Predicted binder choices on a bacterial VapC-family toxin

Target, a type II toxin-antitoxin system VapC family toxin from Bacteria (possibly one domain of it): MVVDTSALIALLGMEAEAARVAAALESEATRLISAATVVETGLVIESRYGAQGGRELDLLIAKAELSIQPVTAEQAEVPVKRQGA
Starting binder, a 93-residue minibinder: MSAEEALEEFFREYKRAAIIMENDYSEEKLLEIFRAIRRASRNVIRAYKRDKEEVRRVFRERRRELISQLSEKYREEFDRALDAFERYVLENQ

Structures, rankings and every binding effect described here are computed predictions, not laboratory measurements.

What does the binder face? The target's site is built mainly from helices. One runs through Ala35, Ala36, Val38, Val39, Glu40, Gly42, Leu43, Val44, Glu46 and Ser47; beside it lie Ala51, Gly54, Arg55, Leu57, Asp58 and Ile61. Strand residues Ser34 and Ile68 and the loop Pro70-Val71-Thr72 complete the surface. It is largely nonpolar, with acidic groups at Glu40, Glu46 and Asp58.

How does the starting binder meet it? Helix 1 places Phe10 on Leu43, Tyr14 on Val39, and Met21 on Ala35 and Pro70. In helix 2, Phe34 covers Ala35, Val38, Val39 and Ile68, while Arg38 forms salt bridges with Glu46 and Asp58, and Arg42 forms another with Glu46. Helix 4 contributes Glu77, Phe78 and Phe85, among others. Each design below changes the best design so far, and only a higher-ranking one replaces it.

What happens when p.Arg38Asn and p.Glu77Trp are made together? The design ranks far lower, and the starting binder is kept. Arg38, in helix 2, had packed against target Gly42, Glu46 and Gly54 and paired with Glu46 and Asp58; Glu77, in helix 4, had hydrogen-bonded to Ser34 and touched Ala36. With both replaced, the model no longer places the binder reliably. Losing a positive charge that faces two acids is a likely contributor, but the pair does not show how much each substitution matters.

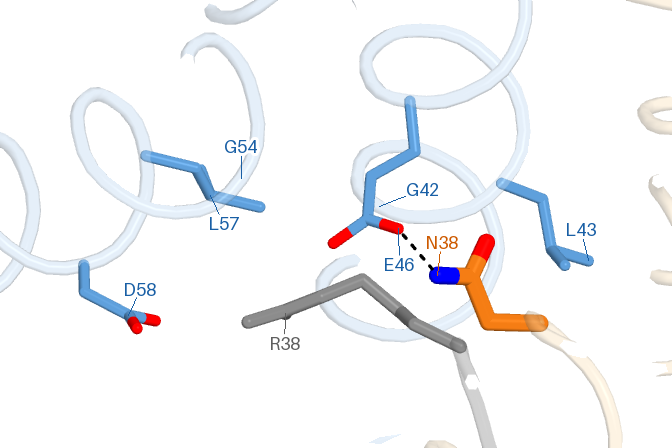
Close-up of p.Arg38Asn, with the old side chain gray, the new one orange, and target residues Gly42, Leu43, Glu46, Gly54, Leu57 and Asp58 blue. These views use one predicted model apiece and draw its polar contacts as dashes; the text follows the consensus of the predictions, so the two can differ.

Can p.Phe10Leu and p.Glu77Gln be accepted together? This design ranks about level with the best design so far, so it is not carried forward. At position 10, in helix 1, Leu loses the steady contact that Phe made with target Leu43. At position 77, Gln gives up the hydrogen bond to Ser34 but gains ones to the backbone of Ala36 and Pro70, and it also touches Val71. The gains at one end may offset the losses at the other, though the two effects are not separated.

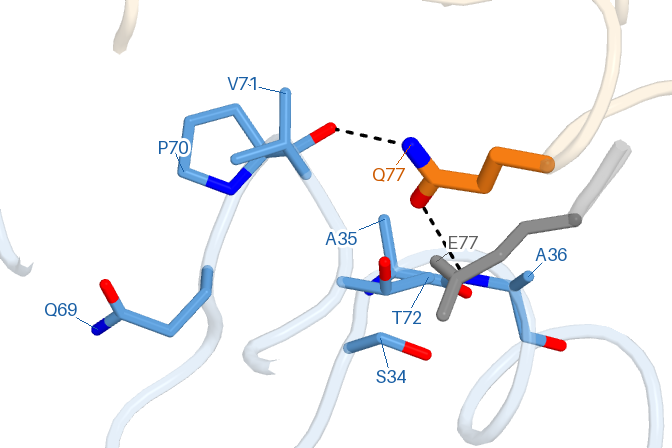
Close-up of p.Glu77Gln, with target residues Ser34, Ala35, Ala36, Gln69, Pro70, Val71 and Thr72.

What if Glu77 keeps its charge but becomes shorter, as in p.Glu77Asp? The design ranks higher and becomes the best design so far. Asp77 now packs against Pro70 and hydrogen-bonds to the backbone of Val71, in place of the old contacts with Ser34 and Ala36. The whole binder shifts as well: Met21 moves onto Ile68 and Gln69, while Phe10 leaves Leu43. A shorter acid may simply fit closer to the loop, but the shift means the gain cannot be pinned on that one contact.

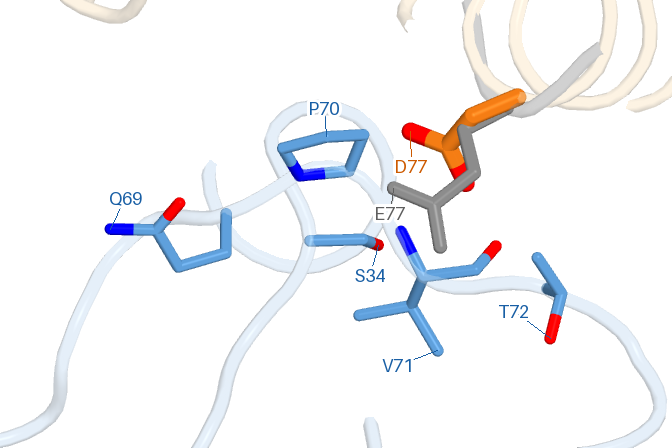
Close-up of p.Glu77Asp, the old binder laid onto the new pose, with target residues Ser34, Gln69, Pro70, Val71 and Thr72.

Does a larger aromatic ring help in helix 1, as in p.Tyr14Trp? It ranks about the same, and the Asp77 design stays in place. Tyr14 makes only a slight contact with target Val39, whereas Trp14 packs on both Ala35 and Val39. The extra nonpolar contact brings no predicted advantage, and the contacts do not say why.

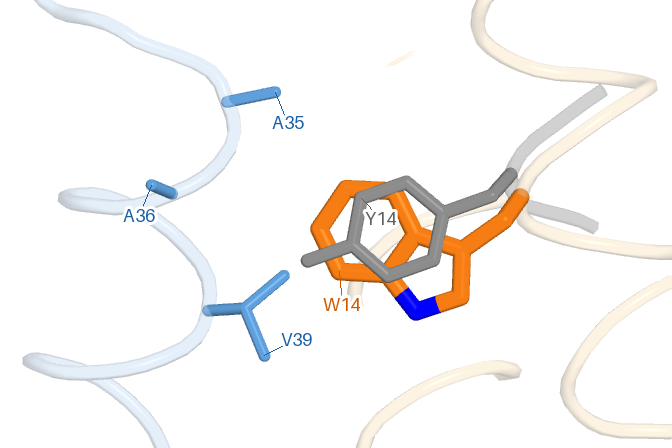
Close-up of p.Tyr14Trp, with target residues Ala35, Ala36 and Val39.

How does the binder respond to p.Arg38Asn combined with p.Lys73Phe? It ranks lower, so neither substitution is kept. Asn38 still touches Gly42 and Glu46 but has lost the salt bridges to Glu46 and Asp58. In helix 4, Lys73 had packed on Pro70, while Phe73 only grazes target Gln75. The binder also shifts, returning Phe10 to Leu43 and Met21 to Ala35 and Pro70. The missing charge pairs are a plausible cause, though the Phe substitution may share the blame.

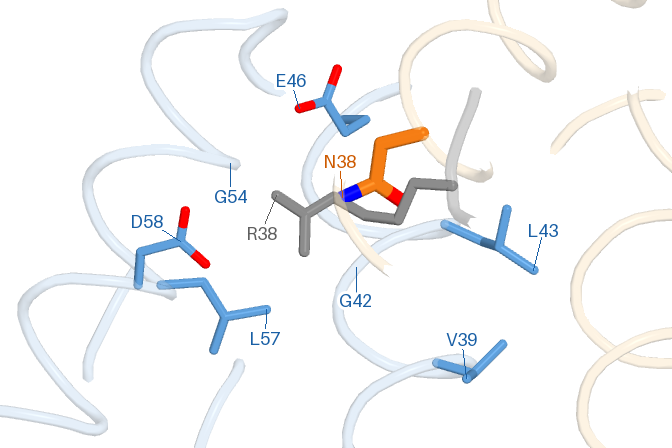
Close-up of p.Arg38Asn, with target residues Val39, Gly42, Leu43, Glu46, Gly54, Leu57 and Asp58.

Would a positive charge serve at position 14, as in p.Tyr14Arg? The design ranks lower and is set aside. Arg14 makes only light contact with Val39 and Leu43, much as Tyr14 did with Val39, and it finds no acidic partner. The pose shifts too, with Met21 leaving Ile68 and Gln69 for Ala35 and Pro70. A likely reason is that a charged side chain gains little beside these nonpolar residues.

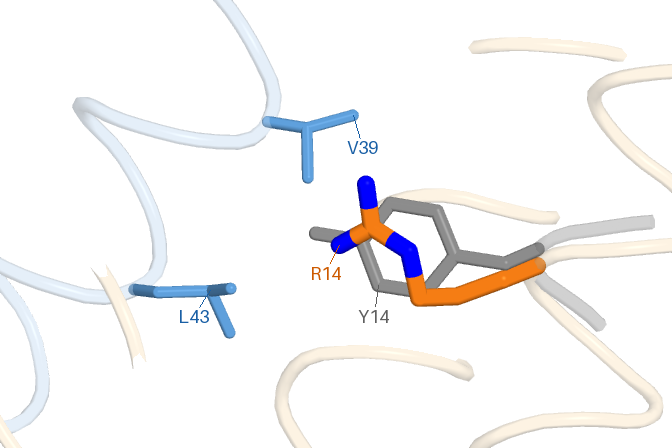
Close-up of p.Tyr14Arg, the old binder laid onto the new pose, with target residues Val39 and Leu43.

At the far end of helix 1, what does p.Met21Leu do? It ranks higher, and Leu21 joins Asp77 in the best design so far. Met21 had rested on Ile68 and Gln69; Leu21 packs on Ala35 and Pro70. As the binder resettles, Phe10 regains Leu43, and Glu27 and Leu31 both reach Ile68, while Tyr25 and Leu30 leave it. The branched Leu may suit the small nonpolar patch at Ala35 and Pro70, although the wider shift could matter as much.

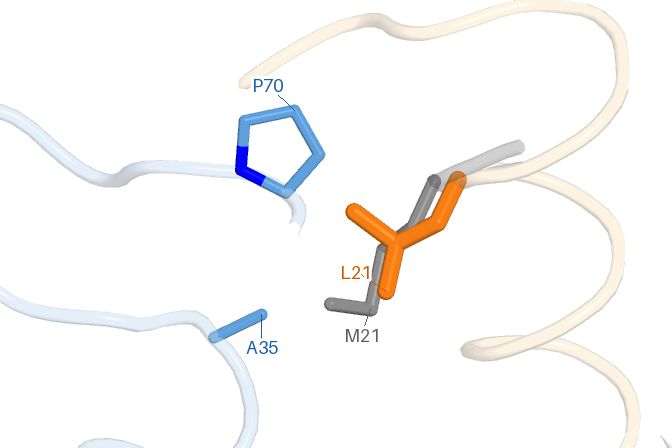
Close-up of p.Met21Leu, the old binder laid onto the new pose, with target residues Ala35 and Pro70.

Can helix 2 do without both of its arginines, through p.Arg38Gln and p.Arg42Ile? This one ranks far lower, and both arginines remain. Arg38 had paired with Glu46 and Asp58 and hydrogen-bonded to the backbone of Gly54, and Arg42 had paired with Glu46. Once they are gone, the prediction offers no dependable placement. Removing two positive charges from an acidic patch probably explains much of this, without dividing the loss between them.

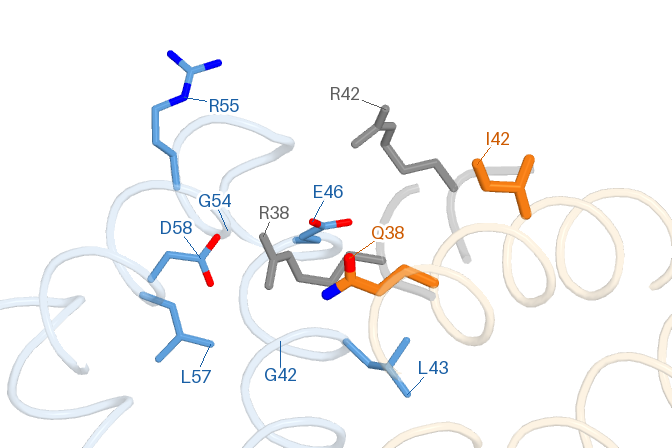
Close-up of p.Arg38Gln and p.Arg42Ile, with target residues Gly42, Leu43, Glu46, Gly54, Arg55, Leu57 and Asp58.

Could new hydrogen bonds stand in for charge, with p.Phe34Tyr and p.Arg38Gln together? The design ranks far lower despite those bonds, and the Leu21 design remains the best so far. Tyr34 bonds to Glu46 and to the backbone of Gly42, and Gln38 also bonds to Glu46. Yet the salt bridges from position 38 are gone, Phe34's contacts with Ala35 and Val38 are lost, and the shifted binder gives up Arg35's contact with Asp58. Neutral hydrogen bonds may be a weak substitute for charge pairing here, but the two substitutions are not tested apart.

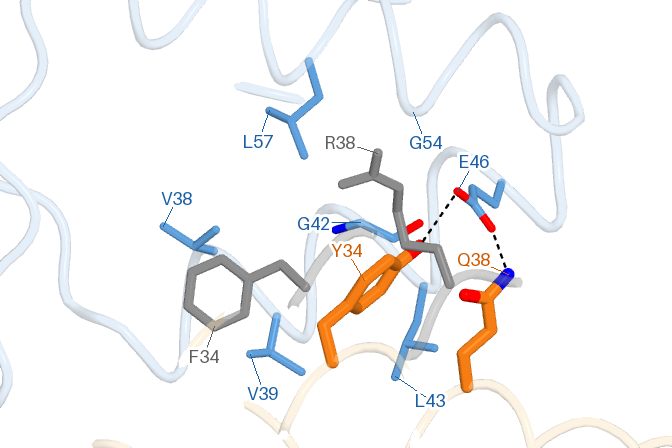
Close-up of p.Phe34Tyr and p.Arg38Gln, with target residues Val38, Val39, Gly42, Leu43, Glu46, Gly54 and Leu57.

Does position 34 need an aromatic ring, or will p.Phe34Leu do? The ranking is about the same, so Phe34 is retained. Leu34 still packs on Val38 and Val39 and gives up only Ala35, while Lys73 picks up a contact with Val71. The likely reading is that a nonpolar side chain can cover the two valines without a ring.

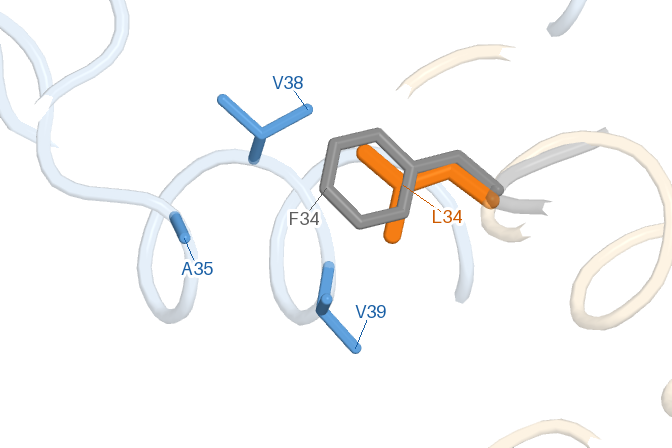
Close-up of p.Phe34Leu, with target residues Ala35, Val38 and Val39.

What follows from p.Ser41Thr in helix 2 and p.Val89Glu in helix 4? The design ranks lower, and neither is carried forward. On paper the contacts improve: Thr41 packs on Leu43 and Glu46, which Ser41 only brushed, and Glu89 adds a hydrogen bond to Ser47 and a salt bridge with target Arg48 while keeping Val44 and Ser47. These contacts do not explain the lower rank, and the pair leaves the responsible substitution unknown.

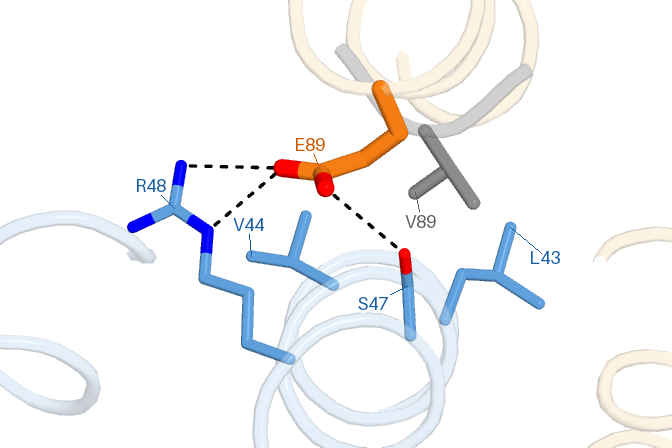
Close-up of p.Val89Glu, with target residues Leu43, Val44, Ser47 and Arg48.

Can aromatic side chains take over in helix 2, with p.Glu27Trp and p.Arg38Tyr? It ranks far lower, and the best design so far is unchanged. Glu27 had packed on Ile68, and Arg38 had held Glu46, Asp58 and the backbone of Gly54. In the new design, neither aromatic residue can be given a trustworthy position. Tyr cannot supply the positive charge of Arg, which probably counts against it, but Trp27 may contribute too.

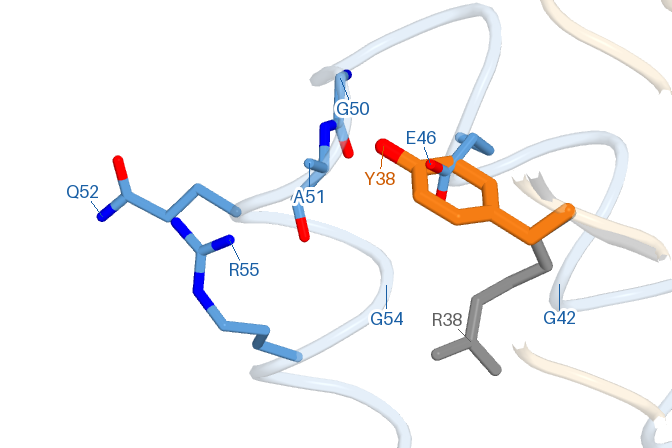
Close-up of p.Arg38Tyr, the variant laid onto the earlier design's pose, with target residues Gly42, Glu46, Gly50, Ala51, Gln52, Gly54 and Arg55.

What does Arg42 contribute on its own, as tested by p.Arg42Leu? The design ranks lower, so Arg42 stays. Leu42 still packs on Glu46 but cannot form the salt bridge. New contacts appear in helix 4, including a hydrogen bond from Asp77 to Thr72, yet they do not rescue the ranking. With a single substitution, the lost charge pair is the most likely reason.

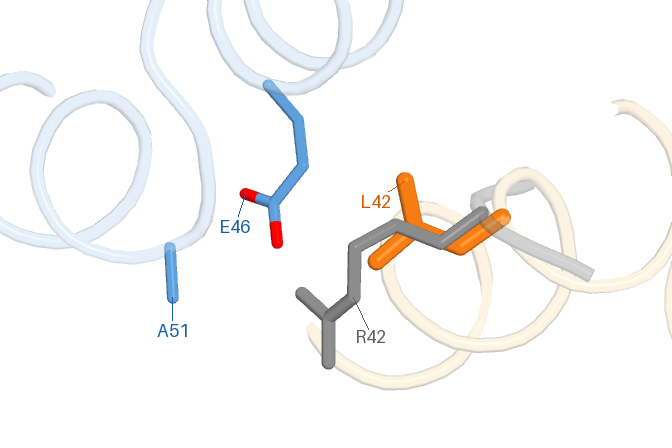
Close-up of p.Arg42Leu, with target residues Glu46 and Ala51.

Is a long nonpolar side chain useful at the start of helix 2, as in p.Glu27Met? This ranks lower and is not kept. Met27 leaves Ile68 for Ile61 and Ala62, and the binder moves with it. Phe10 loses Leu43, and Leu21 loses both Ala35 and Pro70. The new nonpolar contact may cost more than it brings by drawing the binder away from those earlier ones.

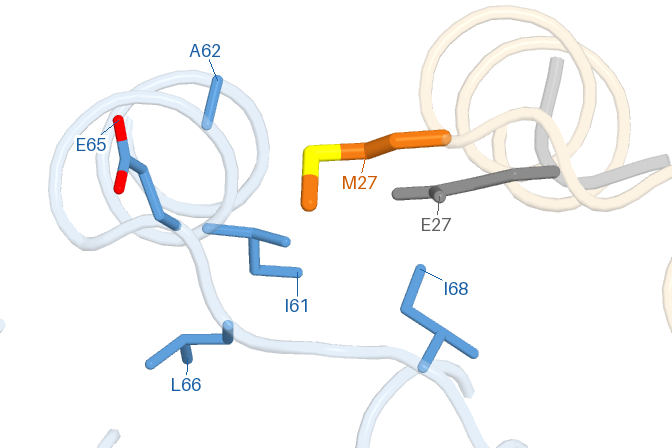
Close-up of p.Glu27Met, with target residues Ile61, Ala62, Glu65, Leu66 and Ile68.

Would a nonpolar residue do better than the acid at position 77, through p.Asp77Ile? It ranks lower, and Asp77 is retained. Ile77 touches more of the target, packing on Ala36, Val71 and Thr72 where Asp77 packed on Ala36 alone, though Tyr74 loses Val71. More contact is therefore not enough; Ile cannot hydrogen-bond through its side chain, which may be what counts beside this loop.

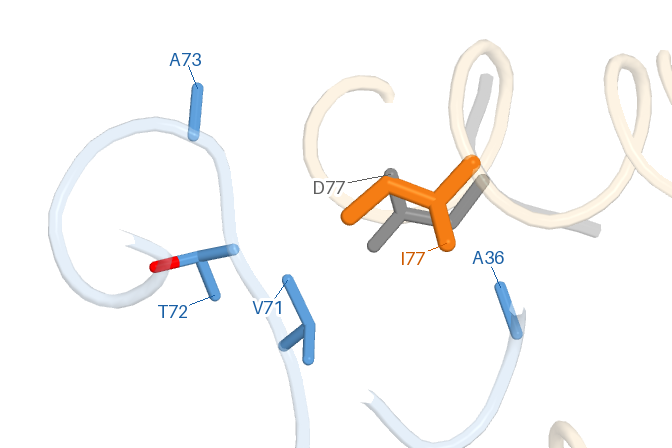
Close-up of p.Asp77Ile, with target residues Ala36, Val71, Thr72 and Ala73.

How do p.Glu27Asn and p.Phe34Ile fare as a pair? The design ranks higher, and both join Leu21 and Asp77 in the best design so far. Asn27 only grazes Ile68, where Glu27 had packed. Ile34 keeps Val38 and Val39 but lets go of Ala35. Elsewhere, Tyr74 gains Pro70 and Asp77 gains a hydrogen bond to Thr72, while Tyr25 loses its bond to the backbone of Ile68. The improved loop contacts may help, but credit cannot be split between the two substitutions.

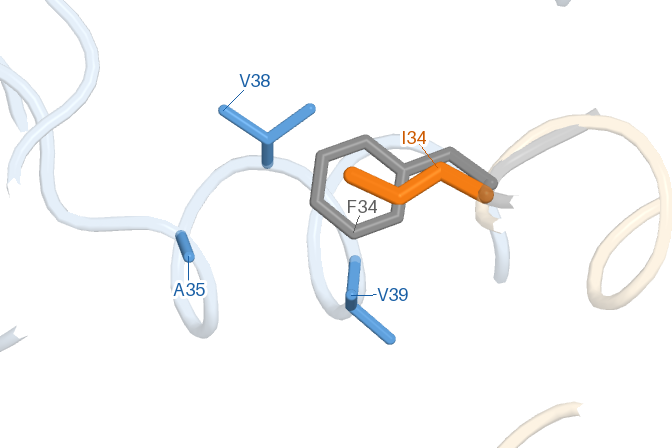
Close-up of p.Phe34Ile, with target residues Ala35, Val38 and Val39.

Does the shape of the side chain at position 34 matter, as p.Ile34Leu asks? The design ranks lower, so Ile34 stays. Both residues are nonpolar, equal in size, and pack on Val38 and Val39; Leu30 even gains Ile68. The contacts therefore give no clear explanation, though the different branching of Ile and Leu may affect the fit.

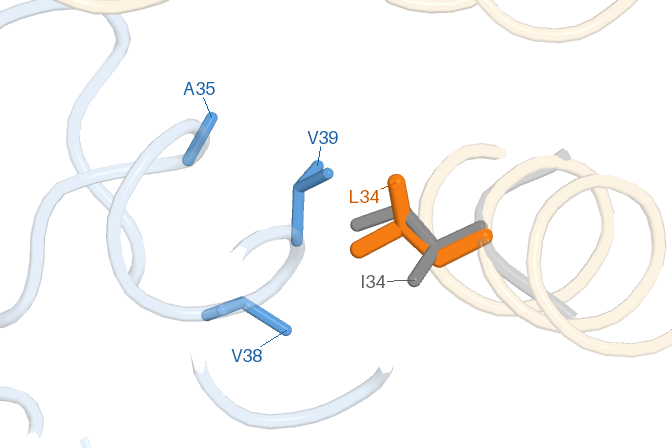
Close-up of p.Ile34Leu, with target residues Ala35, Val38 and Val39.

What changes with p.Tyr88His in helix 4? The ranking is about the same, and Tyr88 is kept. Neither side chain makes a steady contact with the target, which is probably why the substitution has so little predicted effect.

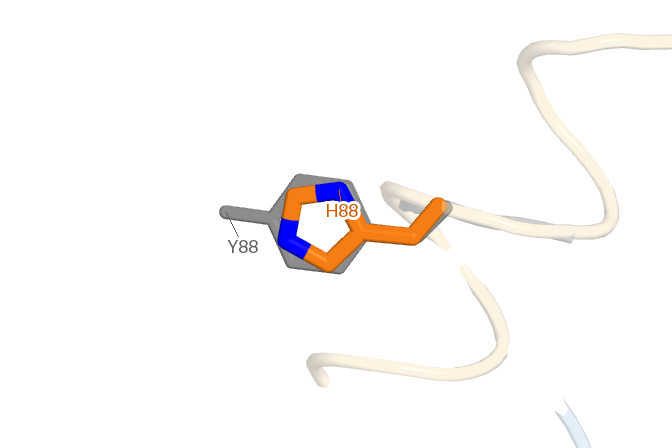
Close-up of p.Tyr88His, with no target residue close enough to be drawn.

Can a smaller nonpolar residue replace the ring in helix 4, as in p.Phe85Ile? It ranks far lower, and Phe85 remains. Ile85 still packs on Leu43 and even adds Val39, but the binder shifts: Arg35 loses Asp58, Ile45 loses Ser47 and Asp77 loses Ala36. The broad aromatic side chain probably helps hold the helices in place against the target, something the local contacts alone would not reveal.

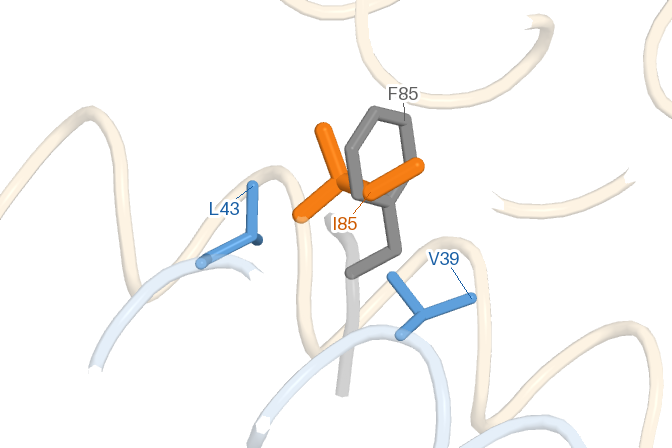
Close-up of p.Phe85Ile, the old binder laid onto the new pose, with target residues Val39 and Leu43.

Which design stands at the end? It is the one carrying p.Met21Leu, p.Glu27Asn, p.Phe34Ile and p.Glu77Asp, and it ranks far higher than the starting binder, with a confidently predicted interface.

Final binder: MSAEEALEEFFREYKRAAIILENDYSNEKLLEIIRAIRRASRNVIRAYKRDKEEVRRVFRERRRELISQLSEKYREDFDRALDAFERYVLENQ

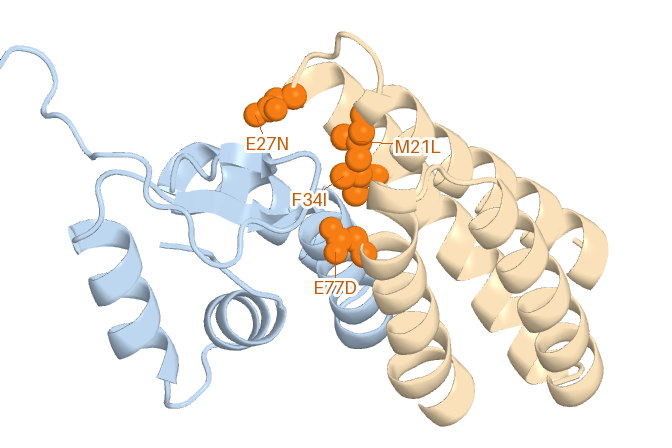
The whole final complex, with the target pale blue, the binder pale orange, and the side chains that differ from the start shown as orange spheres.

What, then, does this target want from a binder? The predictions favor positive charge in the middle of helix 2. Arg42 pairs with Glu46, and its replacement by Leu alone ranks lower. Arg38 reaches both Glu46 and Asp58; every design that replaces it ranks lower or far lower, though always alongside another substitution. Asn, Gln and Tyr are poor prospects there.

Around these charges, the predictions favor well-fitted nonpolar side chains. Leu21 suits Ala35 and Pro70 better than Met. Position 34 needs a nonpolar residue over Val38 and Val39: Phe and Leu rank alike in one background, and Ile outranks Leu in the final one. Phe85 should stay aromatic against Leu43. Position 14 accepts Tyr or Trp near Val39, but not Arg.

Beside the Pro70-Val71-Thr72 loop, position 77 favors a short acid. Asp outranks both Glu and Ile, and in the final model it hydrogen-bonds to Thr72. At position 27, Met ranks below Glu, while Asn appears only in a successful pair, so its own value remains open.

What should be avoided? Removing the arginines, placing charge against the valines, and adding nonpolar bulk merely to touch more of the target. Several designs gain contacts and still rank lower, so a new contact is worth having only if the rest of the interface keeps its place.